# Design review: a minibinder against a Bacillaceae anti-sigma factor antagonist

The target is an anti-sigma factor antagonist from Bacillaceae.

Target sequence: MIQLSYSISGEHIVIQLSGDLDIESTELIEQELIPMLEKYQSIRLDFEKVLFVDSSGIGILMFLVQTLQEQNKEITICNVTAEVMEVLKLLQIPEILGESIFA

Starting binder: NNNKKYSKEQKEEIRKILIKIFEKYIGLPEIIQERFIEVMEKSKSEKKKPKIFLRLLESDYRKGKYSEEFKELLKELKKVVQ

In silico complex, binder last:
Amino acid sequence: MIQLSYSISGEHIVIQLSGDLDIESTELIEQELIPMLEKYQSIRLDFEKVLFVDSSGIGILMFLVQTLQEQNKEITICNVTAEVMEVLKLLQIPEILGESIFA
Amino acid sequence: NNNKKYSKEQKEEIRKILIKIFEKYIGLPEIIQERFIEVMEKSKSEKKKPKIFLRLLESDYRKGKYSEEFKELLKELKKVVQ
Repeated sequence: MIQLSYSISGEHIVIQLSGDLDIESTELIEQELIPMLEKYQSIRLDFEKVLFVDSSGIGILMFLVQTLQEQNKEITICNVTAEVMEVLKLLQIPEILGESIFA
Repeated sequence: NNNKKYSKEQKEEIRKILIKIFEKYIGLPEIIQERFIEVMEKSKSEKKKPKIFLRLLESDYRKGKYSEEFKELLKELKKVVQ
């Protein structure tokens, strides 16, 4: 189960994700996080405490990023662990989402 | 290196199993599904990549709705990629 914490500065928000990104994250991301993010123009997702992603978790990550990009928001992802980044790179996620997002 | 490739029949089996899993149990964009399949088909000689992907799928099974069909598909996949 993923947990969220927030740090807000004006129109900028940093969301720290903690735990596993998986099917159990879907409702939190779709029904709580995405609606809450509508009022911010700049979002940074901090992955420092994301220890594992599964295939469903990758699906919800793709949905989250693409939804925010369609809303013309600035979205970045930081502090991805080597283990999680290895999985993402095997599936070419940085190429698909834009490598500049992973900063 | 010739003995480190899946046969055409093995690749078709891997693809068939993964497509069935993705159609019913995992919400993943088609481009990612195809990449997953391609990596799995090319990984016979690399125990690390099949192990990584099987671990992802095992988590999908355990944390999603339990399904005997998904469980059996994972068993079949493990036999092929073994």

All structures and binding effects described here are computed predictions, not experimental measurements.

## I31L + D60K

Binder I31, in helix 2, touches target I96. Binder D60, in helix 3, sits near the target's like-charged D54 and hydrogen-bonds to the backbone and side chains of its S55 and S56. The variant is predicted to bind far more weakly than its parent, the starting design.

No reliable binding mode emerges. Lysine might seem to suit the nearby acid, but its side chain cannot accept hydrogen bonds from the serines. That is a plausible cause, although I31L may contribute.

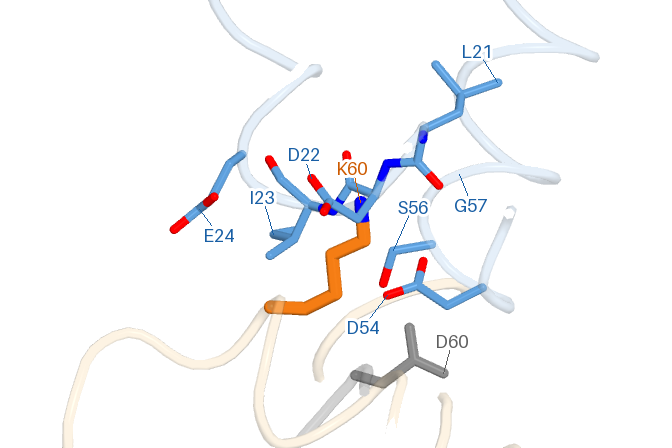
D60K, overlaid on the parent's pose near target D54, S56 and G57, with the old side chain gray, the new one orange and target residues blue. In every panel, a dashed line is a polar contact in that particular model; only those that persist from model to model count as bonds in the text.

## R55V + L56E

In binder helix 3, R55 grazes target F52, while L56 rests against target F52 and D54. The predicted effect is strongly negative.

The binder's placement becomes uncertain. Glutamate probably fits poorly here, replacing a hydrophobic contact with a negative charge beside an aspartate, but its effect cannot be separated from that of R55V.

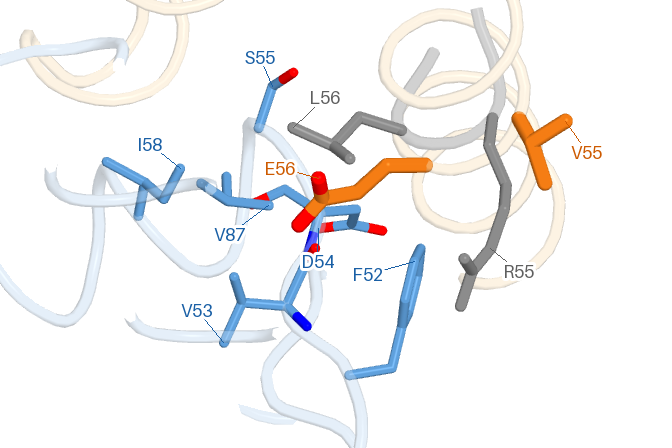
R55V + L56E, overlaid on the parent's pose beside target F52, D54 and V87.

## F36L + D60H

Binder F36, in helix 2, contacts target L91, and binder D60 hydrogen-bonds to target S55 and S56. This pair is predicted to bind much worse.

The modelled complex is too uncertain to assign contacts. Leucine may cover the hydrophobic patch less fully, and histidine may fail to reproduce the carboxylate's hydrogen bonds.

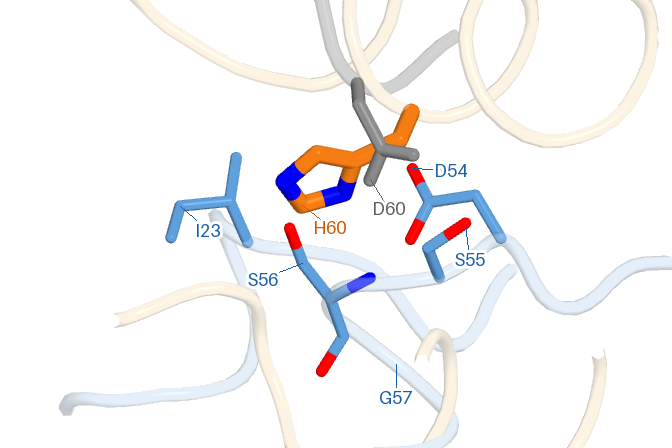
D60H, placed on the parent's pose with target D54, S55 and S56.

## K63E

Binder K63, in helix 3, forms salt bridges with target D20 and D22 and touches target E24. Reversing its charge has a large negative predicted effect.

This change alone leaves the binder without a dependable placement, most likely because attraction to the acidic patch turns into repulsion.

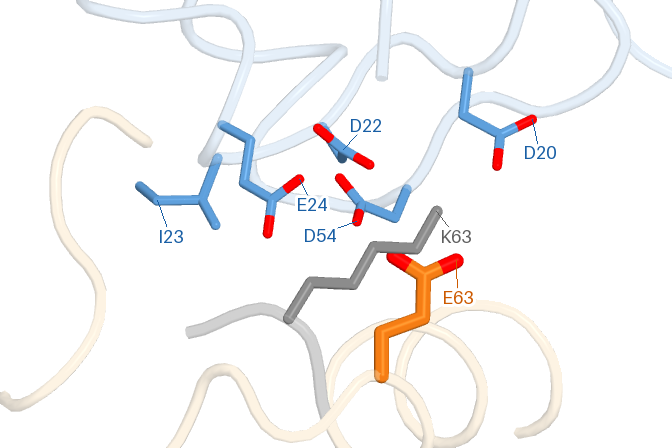
K63E with target D20, D22 and E24.

## I31K + F53W

Binder I31 meets target I96, and binder F53, in helix 3, lies against target L90 and L91. Predicted binding is far weaker.

No convincing complex forms in the model. A charge at one hydrophobic contact or an oversized ring at the other could be responsible.

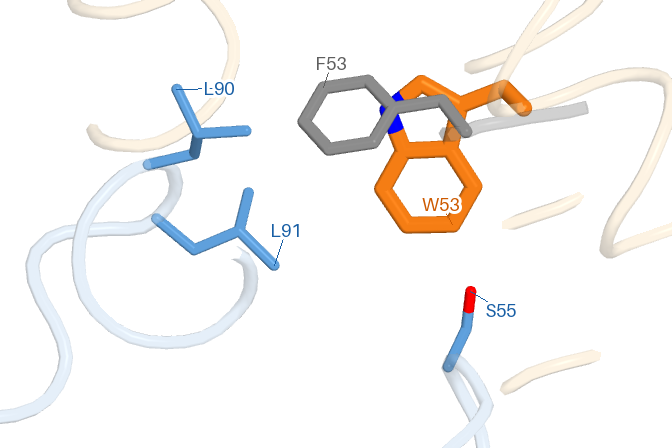
F53W, superimposed on the parent's pose near target S55, L90 and L91.

## I26F

I26, in the binder loop before helix 2, touches target S55. With phenylalanine there, the design is predicted to bind much more weakly.

The new ring makes no consistent target contact, and binder I32 loses its contact with target L91. This suggests that the bulkier residue disturbs how the neighboring helix sits.

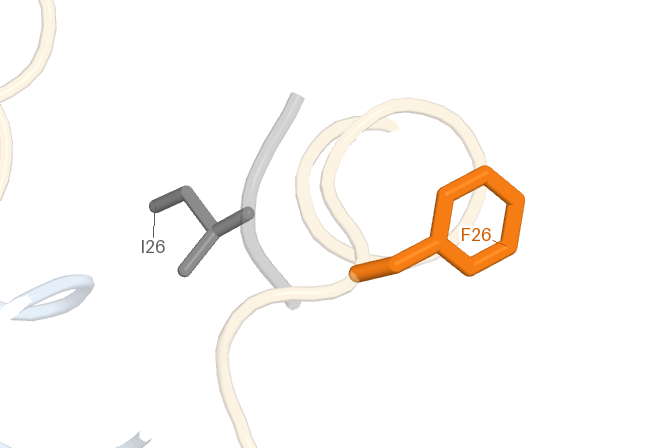
I26F, with the parent overlaid on the new pose and no target residue close enough to draw.

## F36V + L56H

Binder F36 leans on target L91, and binder L56 on target F52 and D54. The variant is predicted to bind far worse.

Its position on the target is unresolved. Both changes reduce hydrophobic surface, one through size and the other through polarity, so either could explain the loss.

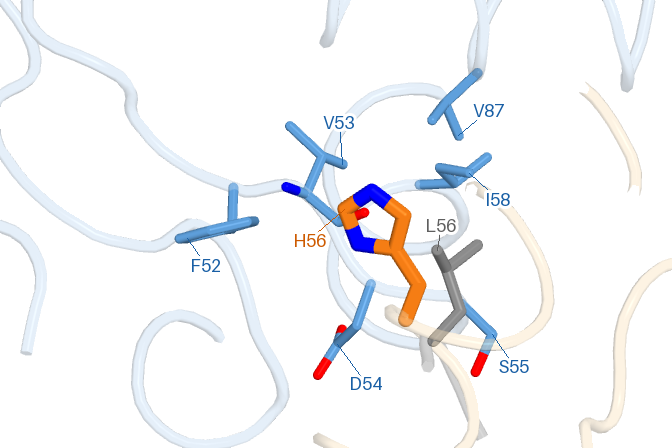
L56H among target F52, D54 and V87.

## I26G + I52K

Binder I26 contacts target S55, while binder I52, in helix 3, brushes target E86, V87 and L90. Together the changes have a strongly negative predicted effect.

There is no trustworthy arrangement to inspect. Glycine removes a side chain and may loosen the loop, while lysine may suit the hydrophobic neighbors poorly despite the nearby glutamate.

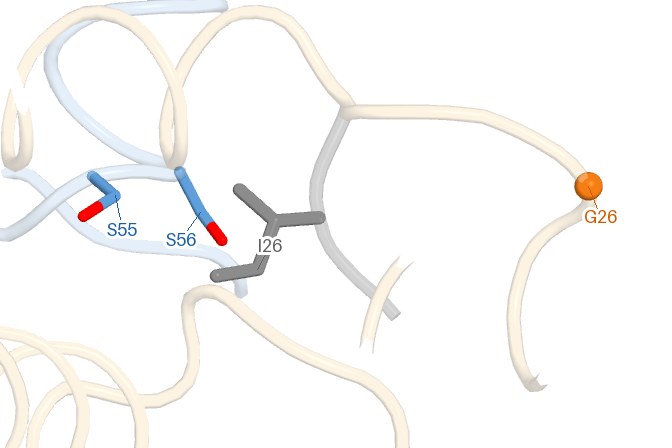
I26G, laid over the parent's pose beside target S55 and S56.

## I32V + E76K

Binder I32, in helix 2, nestles among target M62, L91 and I93. Binder E76, in helix 4, has no regular partner on the target. The variant is predicted to bind more tightly and becomes the parent.

Binder V32 keeps the same partners, and K76 also stays out of regular contact. The smaller branched residue may fit more comfortably, or the added positive charge may complement an acidic target. The contacts do not distinguish these explanations.

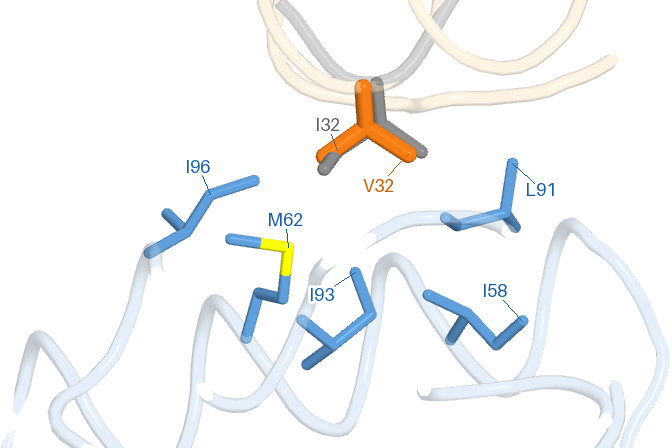
I32V with target M62, L91 and I93.

## R35E + F36I

In binder helix 2, R35 lies along target L91 and Q92, and F36 also touches that leucine. Binding is predicted to be much worse than for the new parent.

The binder cannot be placed reliably. The charge reversal, the loss of the aromatic ring, or both may disrupt this part of the interface.

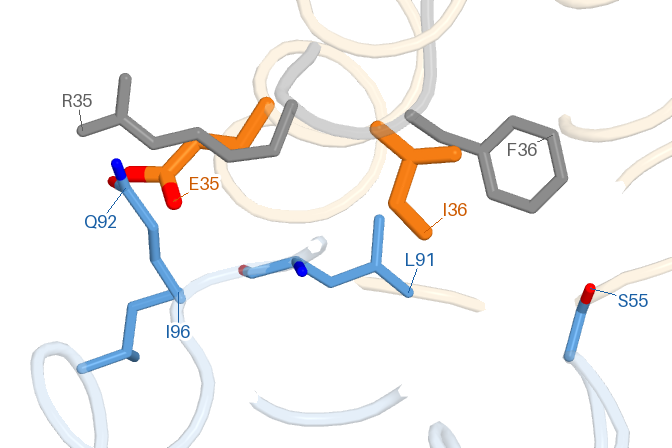
R35E + F36I, overlaid on the parent's pose near target L91, Q92 and I96.

## G27K + K48R

Binder loop residue G27 makes glancing contact with target G59, and binder K48, in helix 3, forms a salt bridge with target E86. The predicted effect is positive, and both changes join the parent.

Binder R48 retains the salt bridge and K27 remains peripheral, while binder I52 loses a contact with target L90. Arginine may pair better with the glutamate, or the extra lysine may help electrostatically, but neither change is tested alone.

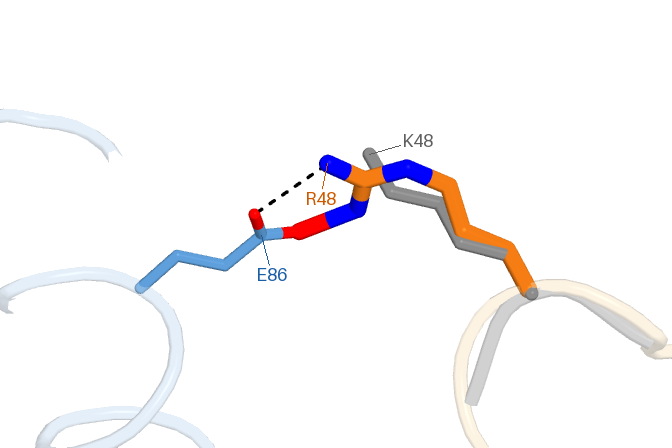
K48R beside target E86.

## R35N + L56Y

In this parent, binder R35 hydrogen-bonds to the backbone of target L90 and touches target L91 and Q92. Binder L56 contacts target F52, D54 and V87. The variant is predicted to bind far more weakly.

Both replacements keep their packing partners. Binder N35 now bonds to the backbone of target L91, and Y56 adds a bond to that of target V53. However, binder L28 loses target S55 and binder V32 loses target M62, so the new hydrogen bonds may come at the expense of overall fit.

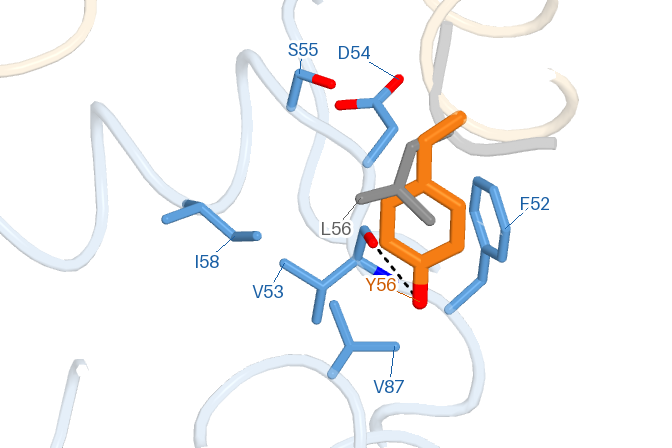
L56Y with target F52, V53, D54 and V87.

## R35D + F36M

Binder R35 reaches the target's L90 backbone, L91 and Q92, with binder F36 also against L91. Replacing both has a large negative predicted effect.

Both new residues touch target L91, and binder I52 regains target L90, but D35 lacks the backbone bond and the contact with target Q92. Arginine's reach and hydrogen-bond donors probably matter, though the lost ring may too.

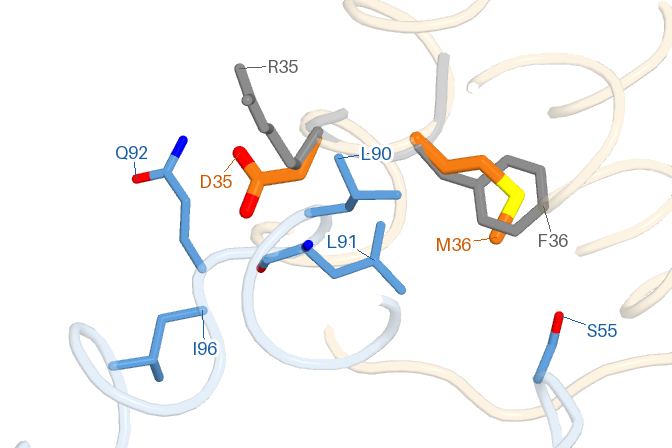
R35D + F36M near target L90, L91 and Q92.

## F53Y

The ring of binder F53 sits on target L90 and L91. With a hydroxyl added, the binder is predicted to bind much worse.

Tyrosine keeps these contacts and hydrogen-bonds to the backbone of target L90, a residue that binder I52 now touches too. Binder V32, however, loses target L91. Accommodating a polar group apparently costs more than its hydrogen bond returns.

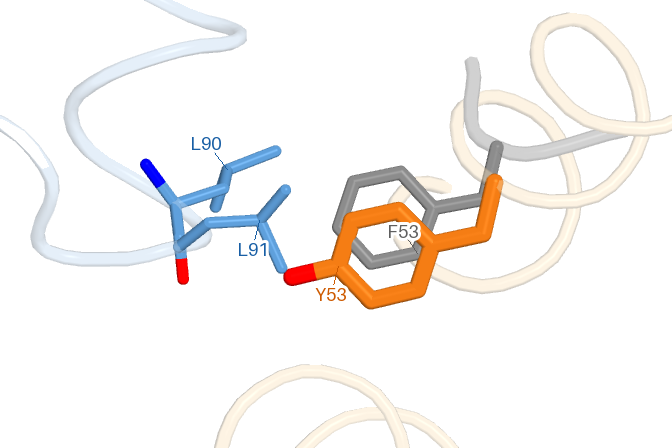
F53Y against target L90 and L91.

## E41Q

Binder E41, in helix 2, makes no persistent target contact. Predicted binding is essentially unchanged, and the change is not kept.

Glutamine does not engage the target either, consistent with a position that matters little to the interface.

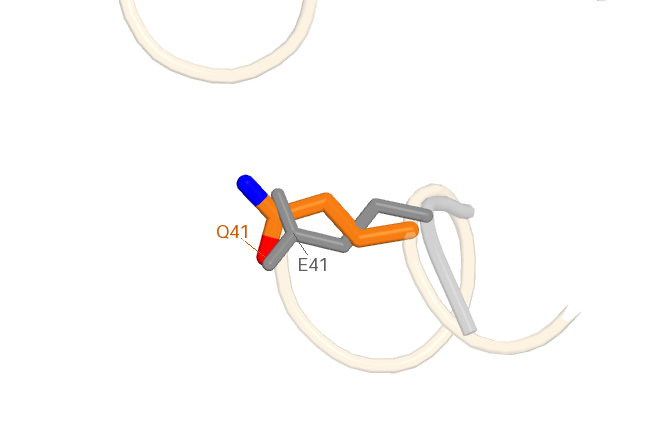
E41Q, with no target residue near enough to show.

## D60E + G64S

Binder D60 hydrogen-bonds to target S55 and S56, and binder loop residue G64 skims target I23. The predicted effect is sharply negative.

Binder E60 keeps the backbone bonds but loses the bond to the side chain of target S55, while S64 has no lasting contact. Binder S59 separates from target D54 and binder L56 from target V87, although binder K63 gains a salt bridge to target D54. The longer acid plausibly displaces helix 3, but G64S may share responsibility.

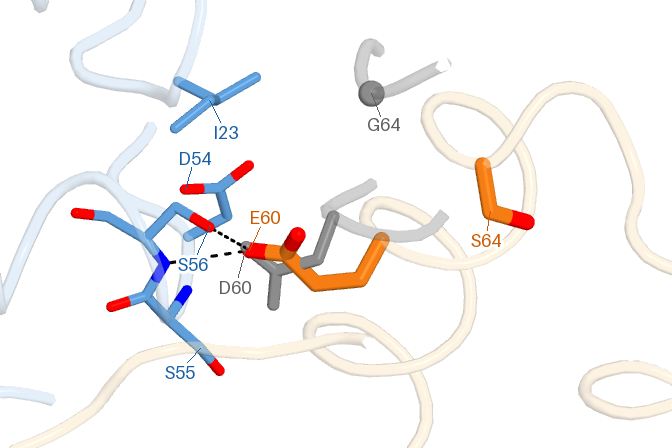
D60E + G64S with target I23, D54, S55 and S56.

## S45G

Binder S45 lies in the loop between helices 2 and 3, without stable target contact. The variant is predicted to bind better and becomes the parent.

Glycine makes no stable contact either, but binder I52 now rests against target E86 and L90. Added backbone freedom may let helix 3 settle more closely.

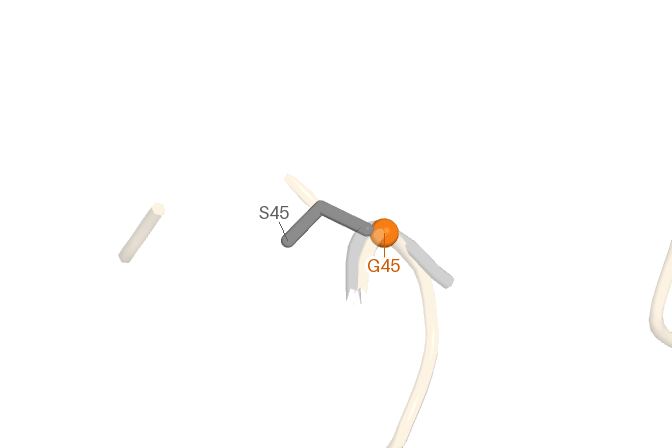
S45G, with no target residue within drawing range.

## The resulting design: G27K + I32V + S45G + K48R + E76K

Best design overall: NNNKKYSKEQKEEIRKILIKIFEKYIKLPEIVQERFIEVMEKSKGEKRKPKIFLRLLESDYRKGKYSEEFKELLKKLKKVVQ

It is predicted to bind far more tightly than the starting design, and its interface is modelled with confidence.

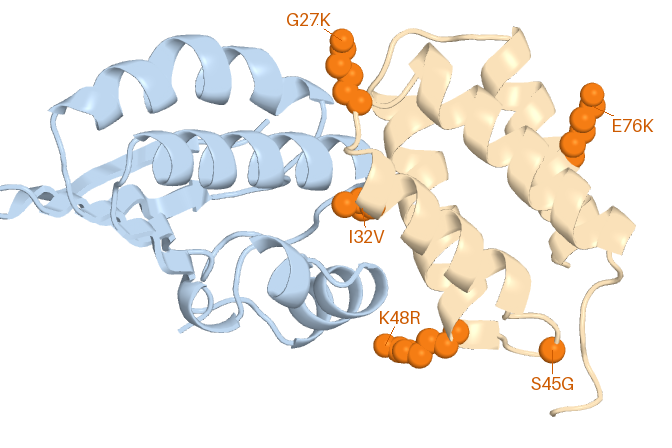
The final complex, with the target pale blue, the binder pale orange and side chains that differ from the start as orange spheres.

## What this target wants from a binder

The predictions favor closely fitted hydrophobic side chains: binder V32, F36 and F53 around target L91, binder L56 against target F52 and V87, and binder I52 beside target L90. Single changes support phenylalanine over tyrosine at binder position 53 and isoleucine over phenylalanine at 26. The evidence for binder I31, V32, R35, F36, I52 and L56 comes from paired changes and is less specific.

Among polar contacts, the predictions favor a short acid at binder position 60 for target S55 and S56, despite the neighboring target D54, which binder S59 engages. They also favor positive residues facing target acids, with binder K63 at D20 and D22 and binder R48 at E86, and a long donor, binder R35, reaching the target's L90 backbone.

The modelled results argue against acids facing the target's acidic patches, polar groups in hydrophobic contacts, and extra hydrogen bonds gained at the cost of packing. They favor preserving interface chemistry while making conservative substitutions and adjusting loops or peripheral positions.